User: An arginine next to a cysteine in a target loop lies at the edge of the site this antibody Fv covers. The target is a nuclear receptor domain-containing protein from Schistosoma, possibly just one domain of it.

Target sequence: PETQSEIDISNIPCRVCGGRSSGFHFGALTCEGCKGFFRRTEGSSNSLVCVGGQNACTITPRSRNACKSCRFRRCLAAGMSKKGRRSCC

Starting Fv: VH: DVQLQESGPGLVKPSQSLSLTCTVTGYSIASAYYWNWIRQFPGNELEWMGYIVYNGFIVYNPSLKSRISITRDTSKNQFFLQLNPVTTEDTATYYCARGYRIINLLSYWGQGTLVTVSA VL: DIKMTQSPSLMSASPGEKVTMTCSASSSVRYLYWYQQKPRSSPKPWIYLASNLVSGVPARFSGSGSGTSYSLTISSMEAEDAATYYCQQDDVEPHTFGAGTKLEIK

The two are predicted to dock like this:
């Protein structure tokens, strides 16, 4: 899309965890870890429960495995989907 | 060119439901991006209310979660806001806006529609 | 919620003056944007990711900061820069705005 070509993406952090991004994966700019996480989790996500109970856990590179439910929520909120292979630019 | 336009009643009574439509032209709301509702109160304070992502996922401001609903109709290329019940504190100008796909920078805004909540 | 505090709430500057306004976050954020709003208009995106100018924004504008402390600077005030400027974080839900800094021309 036209407006995405106006943003320099070279230094944008992973949209899920804030770590170093490796590229556009499943429709969002993410790190390899969040790419793999989404792929593994997408089919079994309805069993995930937020460890903090508020669906508001902080997801950082070091804490991202602490709450799989909130990490997956951030994947969806960032626009990740199995059909999300469209070019970001 | 992408355009967003808000529509709906400008006057709503307290305890009733506020319903607004954002009509999008020039781009399909199911193709990409974040589709947001934002409001601006009479004192100029901005509040993000929520968005629906092109993938259908919906995110709400927790302060509104008991009262807010965001939905869409992709065949009409529209997305909707419902806030129920309303009080006079919900008087504001309501905007719909498109966020960039990679980040939710609000790049295209509608003109805004004033909704007054008064008895 | 992450509270975004903008300072000052109101300021004036003469043409040619350097203008700096600040935005602080109650905890660290990774995505910080600035918007410009003129009367009777919707906000316009102005600066993204703290320091990157949106296309069409004059070069006299700059942004800086990281973590909890951010600023917007105009190197030389012009009359068209009179507006209200809002910061917004896009990291933690809800995605909150500051209360704005209204900038007037003297």
């Amino acid at each position: 899309p036209e407006t995405q070509s106006e943003i320099d993406i070279s230094n944008i952090p992973c949209r899920v965890c804030g770590g170093r991004s490796s590229g556009f994966h499943f429709g969002a700019l993410t790190c390899e870890g969040c790419k793999g996480f989404f792929r593994r989790t997408e089919g079994s996500s309805n069993s995930l429960v937020c460890v903090g109970g508020q669906n508001a856990c902080t997801i950082t590179p070091r804490s991202r495995n602490a709450c799989k439910s909130c990490r997956f929520r951030r994947c969806l909120a960032a626009g990740m989907s199995k059909k999300g292979r469209r070019s970001c630019c | 060119d992408v355009q967003l336009q808000e529509s709906g009643p400008g006057l709503v009574k307290p305890s009733q439901s506020l319903s607004l439509t954002c009509t999008v032209t020039g781009y399909s709301i199911a193709s990409a991006y974040y589709w947001n509702w934002i409001r601006q109160f009479p004192g100029n304070e901005l509040e993000w209310m929520g968005y629906i992502v092109y993938n259908g996922f919906i995110v709400y401001n927790p302060s509104l979660k008991s009262r807010i609903s965001i939905t869409r109709d992709t065949s009409k290329n529209q997305f909707f806001l419902q806030l129920n019940p309303v009080t006079t504190e919900d008087t504001a100008t309501y905007y719909c806006a498109r966020g960039y796909r990679i980040i939710n920078l609000l790049s295209y805004w509608g003109q805004g529609t004033l909704v007054t909540v008064s008895a | 919620d992450i509270k975004m505090t903008q300072s000052p709430s109101l300021m004036s500057a003469s043409p040619g003056e350097k203008v700096t306004m600040t935005c602080s976050a109650s905890s660290s954020v990774r995505y910080l944007y600035w918007y410009q709003q003129k009367p009777r208009s919707s906000p316009k995106p102005w600066i993204y990711l703290a320091s990157n100018l949106v296309s069409g924004v004059p070069a006299r504008f700059s942004g800086s900061g990281s973590g909890t402390s951010y600023s917007l600077t105009i190197s030389s005030m012009e009359a068209e820069d009179a507006a209200t400027y809002y910061c917004q974080q896009d990291d933690v839900e809800p995605h909150t705005f500051g209360a704005g800094t209204k900038l007037e021309i003297k």

How should I read the mutations?

Advisor: That arginine is Arg15. Binder residues carry VH or VL, all others are the target's, and numbering is sequential along each chain. Each step is compared with the parent, the best design so far. Every structure here is predicted, and every verdict on binding is calculated from those models rather than measured.

User: What does VH Tyr33Thr do?

Advisor: It is expected to help, and is carried forward. The tyrosine in CDR-H1 hydrogen-bonds to Thr3, while the shorter threonine has no lasting contact with the target. A few contacts disappear elsewhere too, so the interface does not explain the gain.

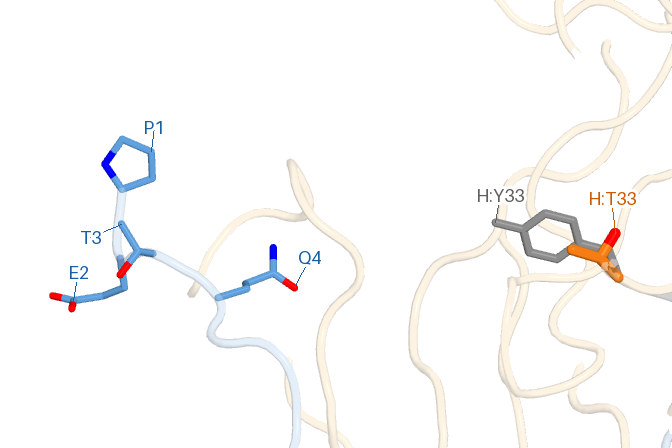
VH Tyr33Thr near target Pro1 to Gln4, with the old side chain gray, the new one orange and target residues blue. Only one of the repeated predictions is pictured each time, with dashes for its possible hydrogen bonds; the text follows the consensus of the predictions, so the two can differ.

User: And VH Tyr54Gln with VL Val92Pro?

Advisor: The pair ranks higher and joins the parent. In CDR-H2, glutamine keeps the tyrosine's contact and backbone hydrogen bond with Gly79 and adds a bond to the Gly27 backbone. A flexible amide plausibly suits these exposed backbone groups. VH Tyr34 also moves from Ala78 to bond with Arg15. VL position 92 makes no consistent contact either way, but neither mutation is tested alone.

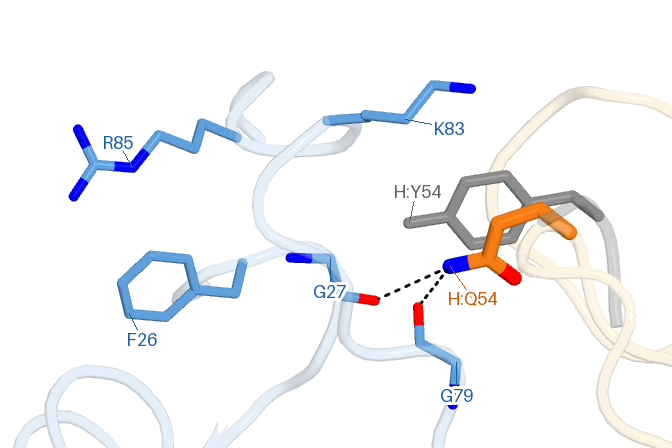
VH Tyr54Gln with target Phe26, Gly27 and Gly79.

User: What about VL Asp90Tyr?

Advisor: The predicted effect is negative. The CDR-L3 aspartate forms a salt bridge with Arg15. Tyrosine still lies against that arginine and hydrogen-bonds to it, but supplies no charge, and VH Tyr34 loses its own bond there. Arg15 seems to prefer an acidic partner at this position.

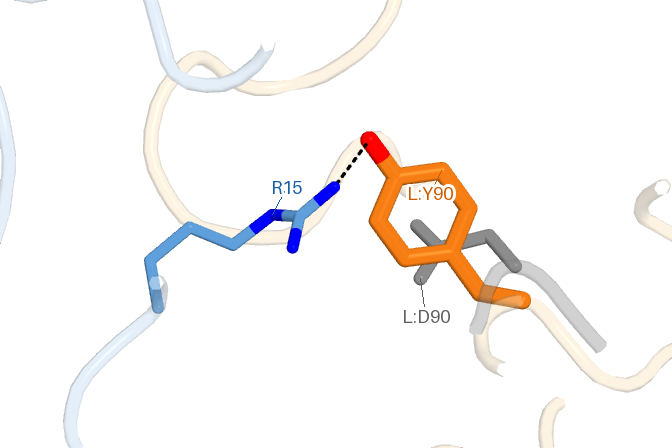
VL Asp90Tyr beside target Arg15.

User: How does VH Asn104Pro fare?

Advisor: It ranks about level, so the parent stays. The CDR-H3 asparagine only grazes Arg15, whereas proline rests against it. VH Tyr34 meanwhile leaves Arg15 for Ala78, so gains and losses may cancel.

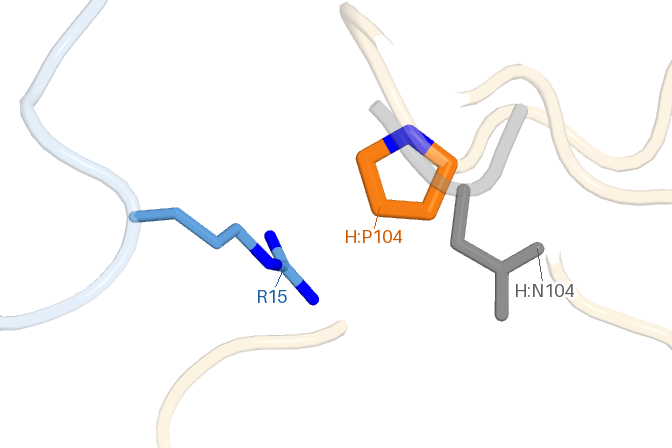
VH Asn104Pro beside target Arg15.

User: Next is VH Arg101Asn.

Advisor: The calculation sees little difference, and it is not kept. This CDR-H3 arginine leans on Cys89, while asparagine just brushes Phe24. VH Arg98 and VH Tyr100 also let go of Glu2, which suggests these contacts near the target's termini count for little.

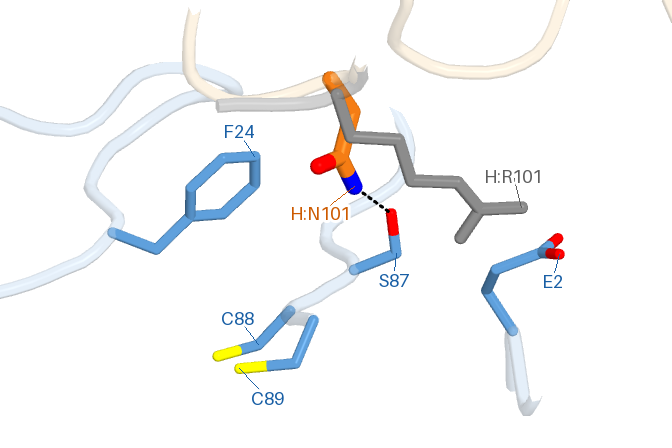
VH Arg101Asn with target Glu2, Phe24 and Cys89.

User: What happens with VL Glu93Asp?

Advisor: The predicted effect is neutral, leaving the parent unchanged. Aspartate keeps the charge but is one carbon shorter, and the salt bridge from CDR-L3 to Arg73 disappears. That bridge looks dispensable, perhaps because water competes well for these charges.

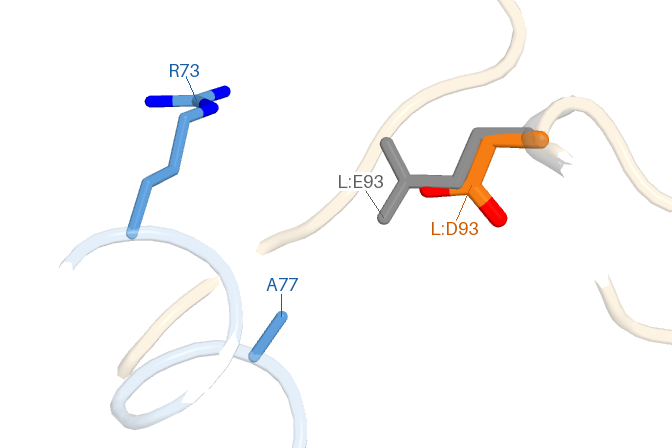
VL Glu93Asp with target Arg73 and Ala77.

User: And VL Arg30Gln together with VL Tyr31Asp?

Advisor: They are strongly disfavored by the calculation. In CDR-L1, the arginine sits against Gly18 and bonds to the Ile59 backbone, despite the like charge of nearby Arg74. Glutamine holds neither contact. The tyrosine covers Pro13 and Arg15 and bonds to the backbones of Pro13 and Cys14. Aspartate replaces all that with a salt bridge to Arg15, while VL Asp90 loses its bridge. The design probably gives up a close fit merely to change Arg15's partner.

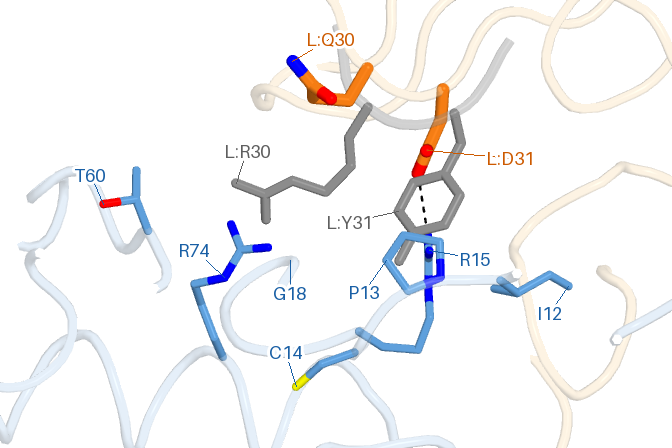
VL Arg30Gln and VL Tyr31Asp with target Pro13, Cys14, Arg15, Gly18 and Arg74.

User: What about VL Tyr31Arg with VL Tyr48Arg?

Advisor: This is expected to hurt. VL Arg31 still touches Arg15, but brings positive charges together and lacks the tyrosine's backbone bonds. In the framework, VL Arg48 keeps the contact with Ile7. That makes VL position 31 the likelier cause, though the two are not separated.

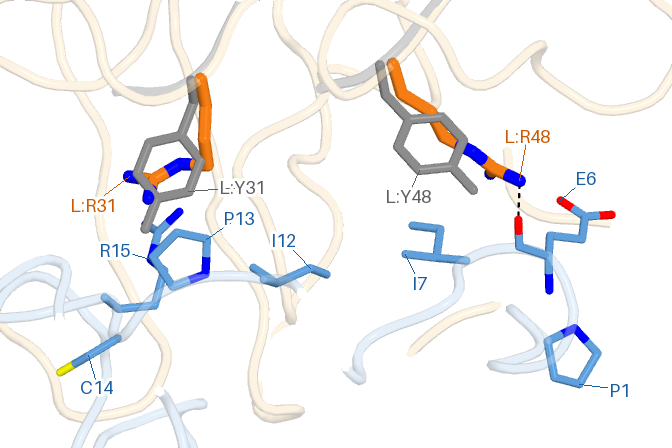
VL Tyr31Arg and VL Tyr48Arg with target Ile7, Pro13, Cys14 and Arg15.

User: How do VH Tyr34Leu, VH Tyr108Pro and VL Leu49Lys do?

Advisor: They rank far lower. Leucine at VH position 34 in CDR-H1 has no hydroxyl for Arg15 and only skims Ala77. The CDR-H3 proline loses the tyrosine's contact with Glu2. In CDR-L2, a nonpolar contact with Ile12 gives way to lysine against Pro13. Any of these could contribute, as could proline's constraint on the backbone.

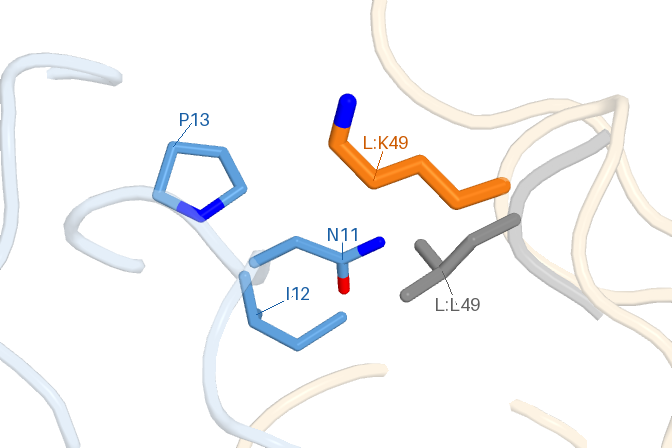
VL Leu49Lys with target Asn11, Ile12 and Pro13.

User: And VH Tyr100Lys alone?

Advisor: The ranking hardly moves, and the parent stands. The CDR-H3 tyrosine lies against Pro1 and Glu2 and bonds to the backbones of Pro1 and Thr3, and lysine keeps none of this. Chain ends are often mobile, which may be why holding this one matters so little.

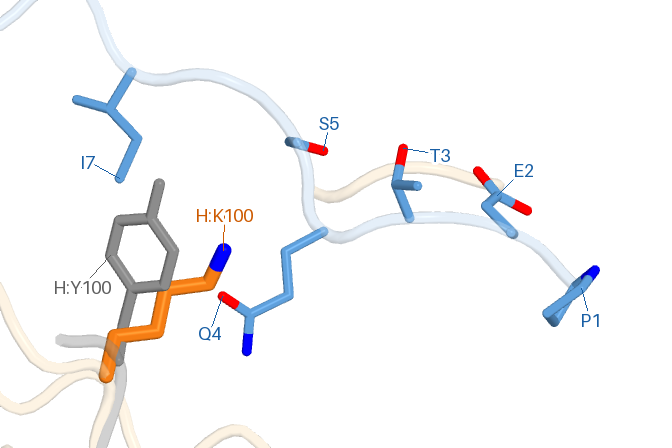
VH Tyr100Lys with target Pro1, Glu2 and Thr3.

User: What comes of VH Tyr34Asp, VH Val53Ile and VL Arg30Phe?

Advisor: The predicted effect is strongly negative. The Fv cannot be placed reliably on the target, so its new contacts are unknown. In the parent, these positions touch Arg15, Gly79, and Gly18 with Ile59, respectively. Disturbing several parts of the site at once may be too much, but no single cause can be assigned.

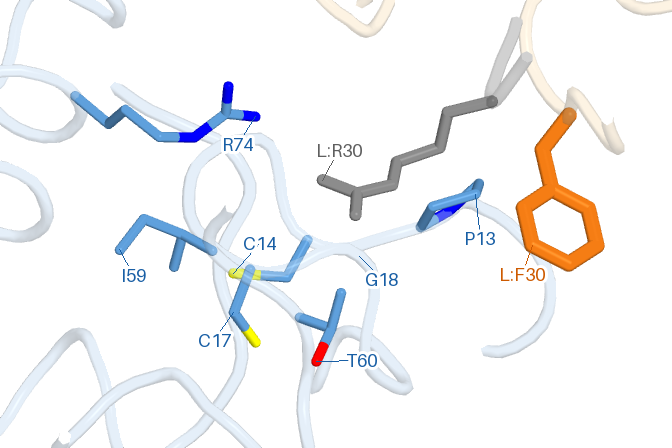
VL Arg30Phe with target Gly18, Ile59 and Arg74.

User: What about VH Ile102Gln, VH Ser107Arg and VL Asn52Tyr?

Advisor: The calculation favors them, and all three enter the parent. In CDR-H3, isoleucine touches only Leu29, while glutamine also reaches Ile9 and Ile12. The serine is at the fringe of Glu2, while arginine lies along Glu6 and forms a salt bridge with it. In CDR-L2, tyrosine meets Asn11 where asparagine made no contact. VH Tyr100 also bonds to Glu6, and VH Ile103 settles against Ile7 and Ile12. Wider coverage of this stretch probably explains the gain, which belongs to the group.

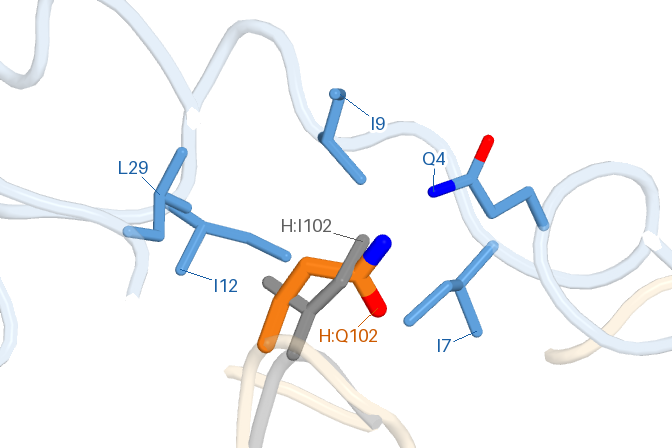
VH Ile102Gln with target Ile9, Ile12 and Leu29.

User: Then VH Arg101Gly with VL Arg30Asn?

Advisor: These are expected to hurt considerably. Glycine loses the contact with Phe24. Asparagine loses the Ile59 backbone bond and only grazes Pro13 and Gly18, and neighboring VL Tyr31 shifts its bond from Cys14 to Pro13. Since VH position 101 tolerates asparagine, suspicion falls on VL Arg30Asn, although glycine could also loosen CDR-H3.

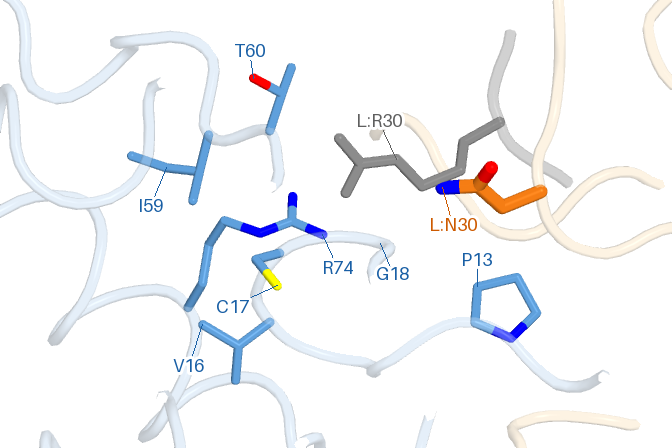
VL Arg30Asn with target Pro13, Gly18 and Ile59.

User: How about VH Val53Ile and VL Asp90Asn?

Advisor: The design ranks much lower. The larger isoleucine in CDR-H2 contacts Ala77 instead of Gly79, and VH Tyr51 loses its bond to the Ala77 backbone. Asparagine resembles aspartate in shape but is uncharged, and the Arg15 salt bridge goes. New hydrogen bonds to Arg15 from VH Gln102 and VL Tyr31 apparently do not compensate. This agrees with VL Asp90Tyr, though the isoleucine may share the blame.

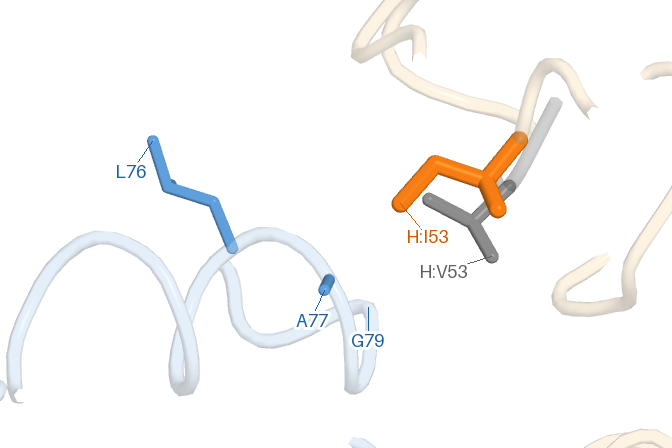
VH Val53Ile with target Leu76, Ala77 and Gly79.

User: And VH Arg101Pro with VL Glu93Gln?

Advisor: No real change is predicted, so neither is kept. Proline touches Phe24 as the arginine does. Glutamine gives up the Arg73 bridge and lightly brushes Ala77. Neither position appears to need its charge.

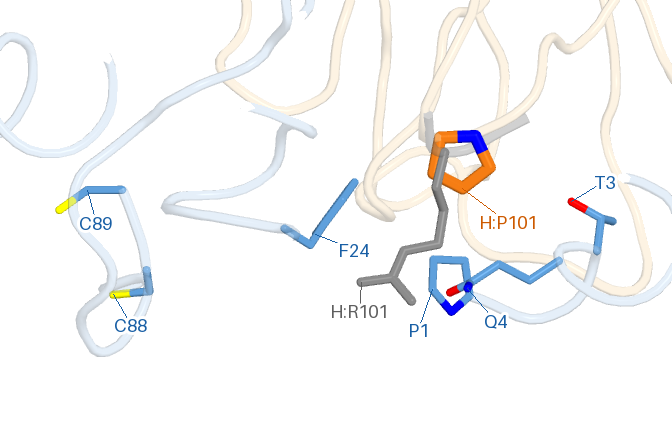
VH Arg101Pro with target Gln4, Phe24 and Cys89.

User: What do VH Asn104Glu, VL Tyr48Asn and VL Asp91Trp do?

Advisor: They are heavily disfavored, and the Fv shifts on the target. Glutamate turns a slight contact with Arg15 into a salt bridge, but VH Tyr34 loses its bond there. Asparagine gives up the tyrosine's bond to the Asp8 backbone and most of its contact with Ile7. In CDR-L3, tryptophan lies against Arg74 where aspartate formed a salt bridge. The losses plausibly outweigh the new charge pair.

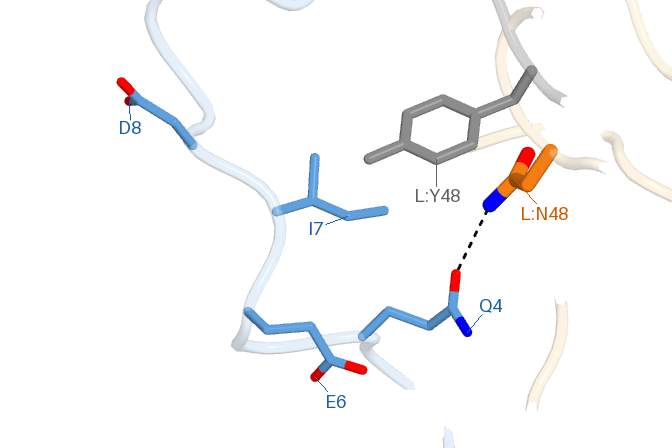
VL Tyr48Asn with target Glu6, Ile7 and Asp8.

User: What about VH Tyr27Arg, VH Phe57Leu and VH Val59Phe?

Advisor: A large negative effect is predicted. VH Phe57 in CDR-H2 spans Arg73, Leu76 and Ala77 on a target helix, whereas leucine reaches only Leu76. Phenylalanine at VH position 59 touches Ala77 as valine does, so its bulk adds no partner. Reduced coverage of the helix is a reasonable explanation. VH position 27 stays off the target, but changing it could affect the shape of CDR-H1.

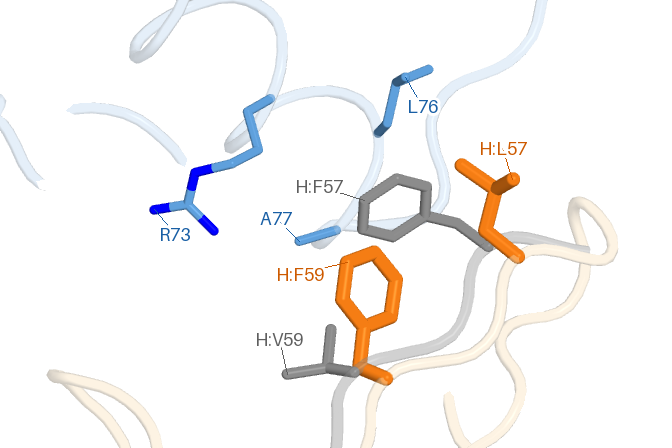
VH Phe57Leu and VH Val59Phe with target Arg73, Leu76 and Ala77.

User: And VL Glu93Lys?

Advisor: It ranks about the same and is not adopted. Reversing the charge removes the Arg73 bridge and puts lysine near the like charge of Arg15. With aspartate and glutamine also tolerated, this position seems to contribute little.

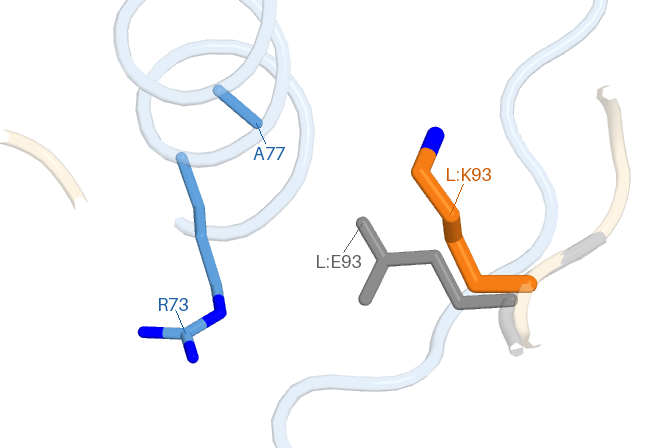
VL Glu93Lys with target Arg73 and Ala77.

User: Which design comes out best overall?

Advisor: The one carrying VH Tyr33Thr, VH Tyr54Gln, VH Ile102Gln, VH Ser107Arg, VL Asn52Tyr and VL Val92Pro. It ranks far higher than the start, and its interface is modelled with confidence.

Final Fv: VH: DVQLQESGPGLVKPSQSLSLTCTVTGYSIASATYWNWIRQFPGNELEWMGYIVQNGFIVYNPSLKSRISITRDTSKNQFFLQLNPVTTEDTATYYCARGYRQINLLRYWGQGTLVTVSA VL: DIKMTQSPSLMSASPGEKVTMTCSASSSVRYLYWYQQKPRSSPKPWIYLASYLVSGVPARFSGSGSGTSYSLTISSMEAEDAATYYCQQDDPEPHTFGAGTKLEIK

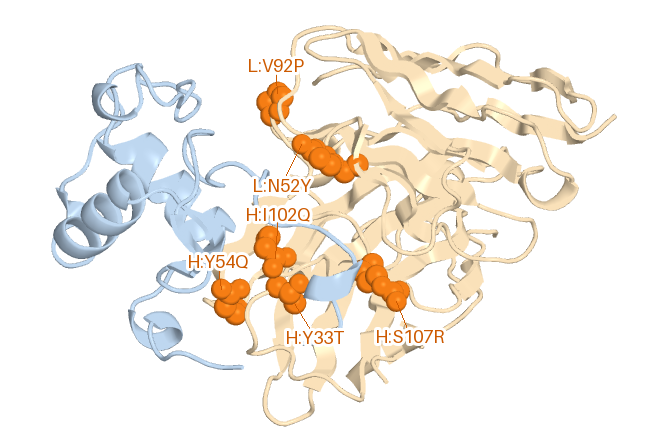
The whole final complex, with the target pale blue, the binder pale orange and side chains that differ from the start as orange spheres.

User: So what does this target want from a binder?

Advisor: Around Arg15, the predictions favor an acid at VL position 90, the clearest single case, with VL Tyr31 covering the loop and VH Tyr34 offering a hydroxyl. They also favor the long VL Arg30 reaching the Ile59 backbone, VL Asp91 opposite Arg74, and aromatic VH Phe57 across the helix. Near Gly79, they favor compact VH Val53 and an amide at VH position 54 for backbone bonds. Along Glu6 to Ile12, they favor broad coverage from VH Gln102, VH Ile103, VL Tyr48, VL Leu49 and VL Tyr52, with VH Arg107 pairing with Glu6. Most of this comes from combined mutations, so individual shares are uncertain.

VL position 93 and VH position 101 accept several side chains, and contacts with the target's first few residues appear expendable. The predictions argue against neutralizing VL Asp90, putting either charge in place of VL Tyr31, shortening VL Arg30, or adding a salt bridge to Arg15 at the cost of the contacts already around it.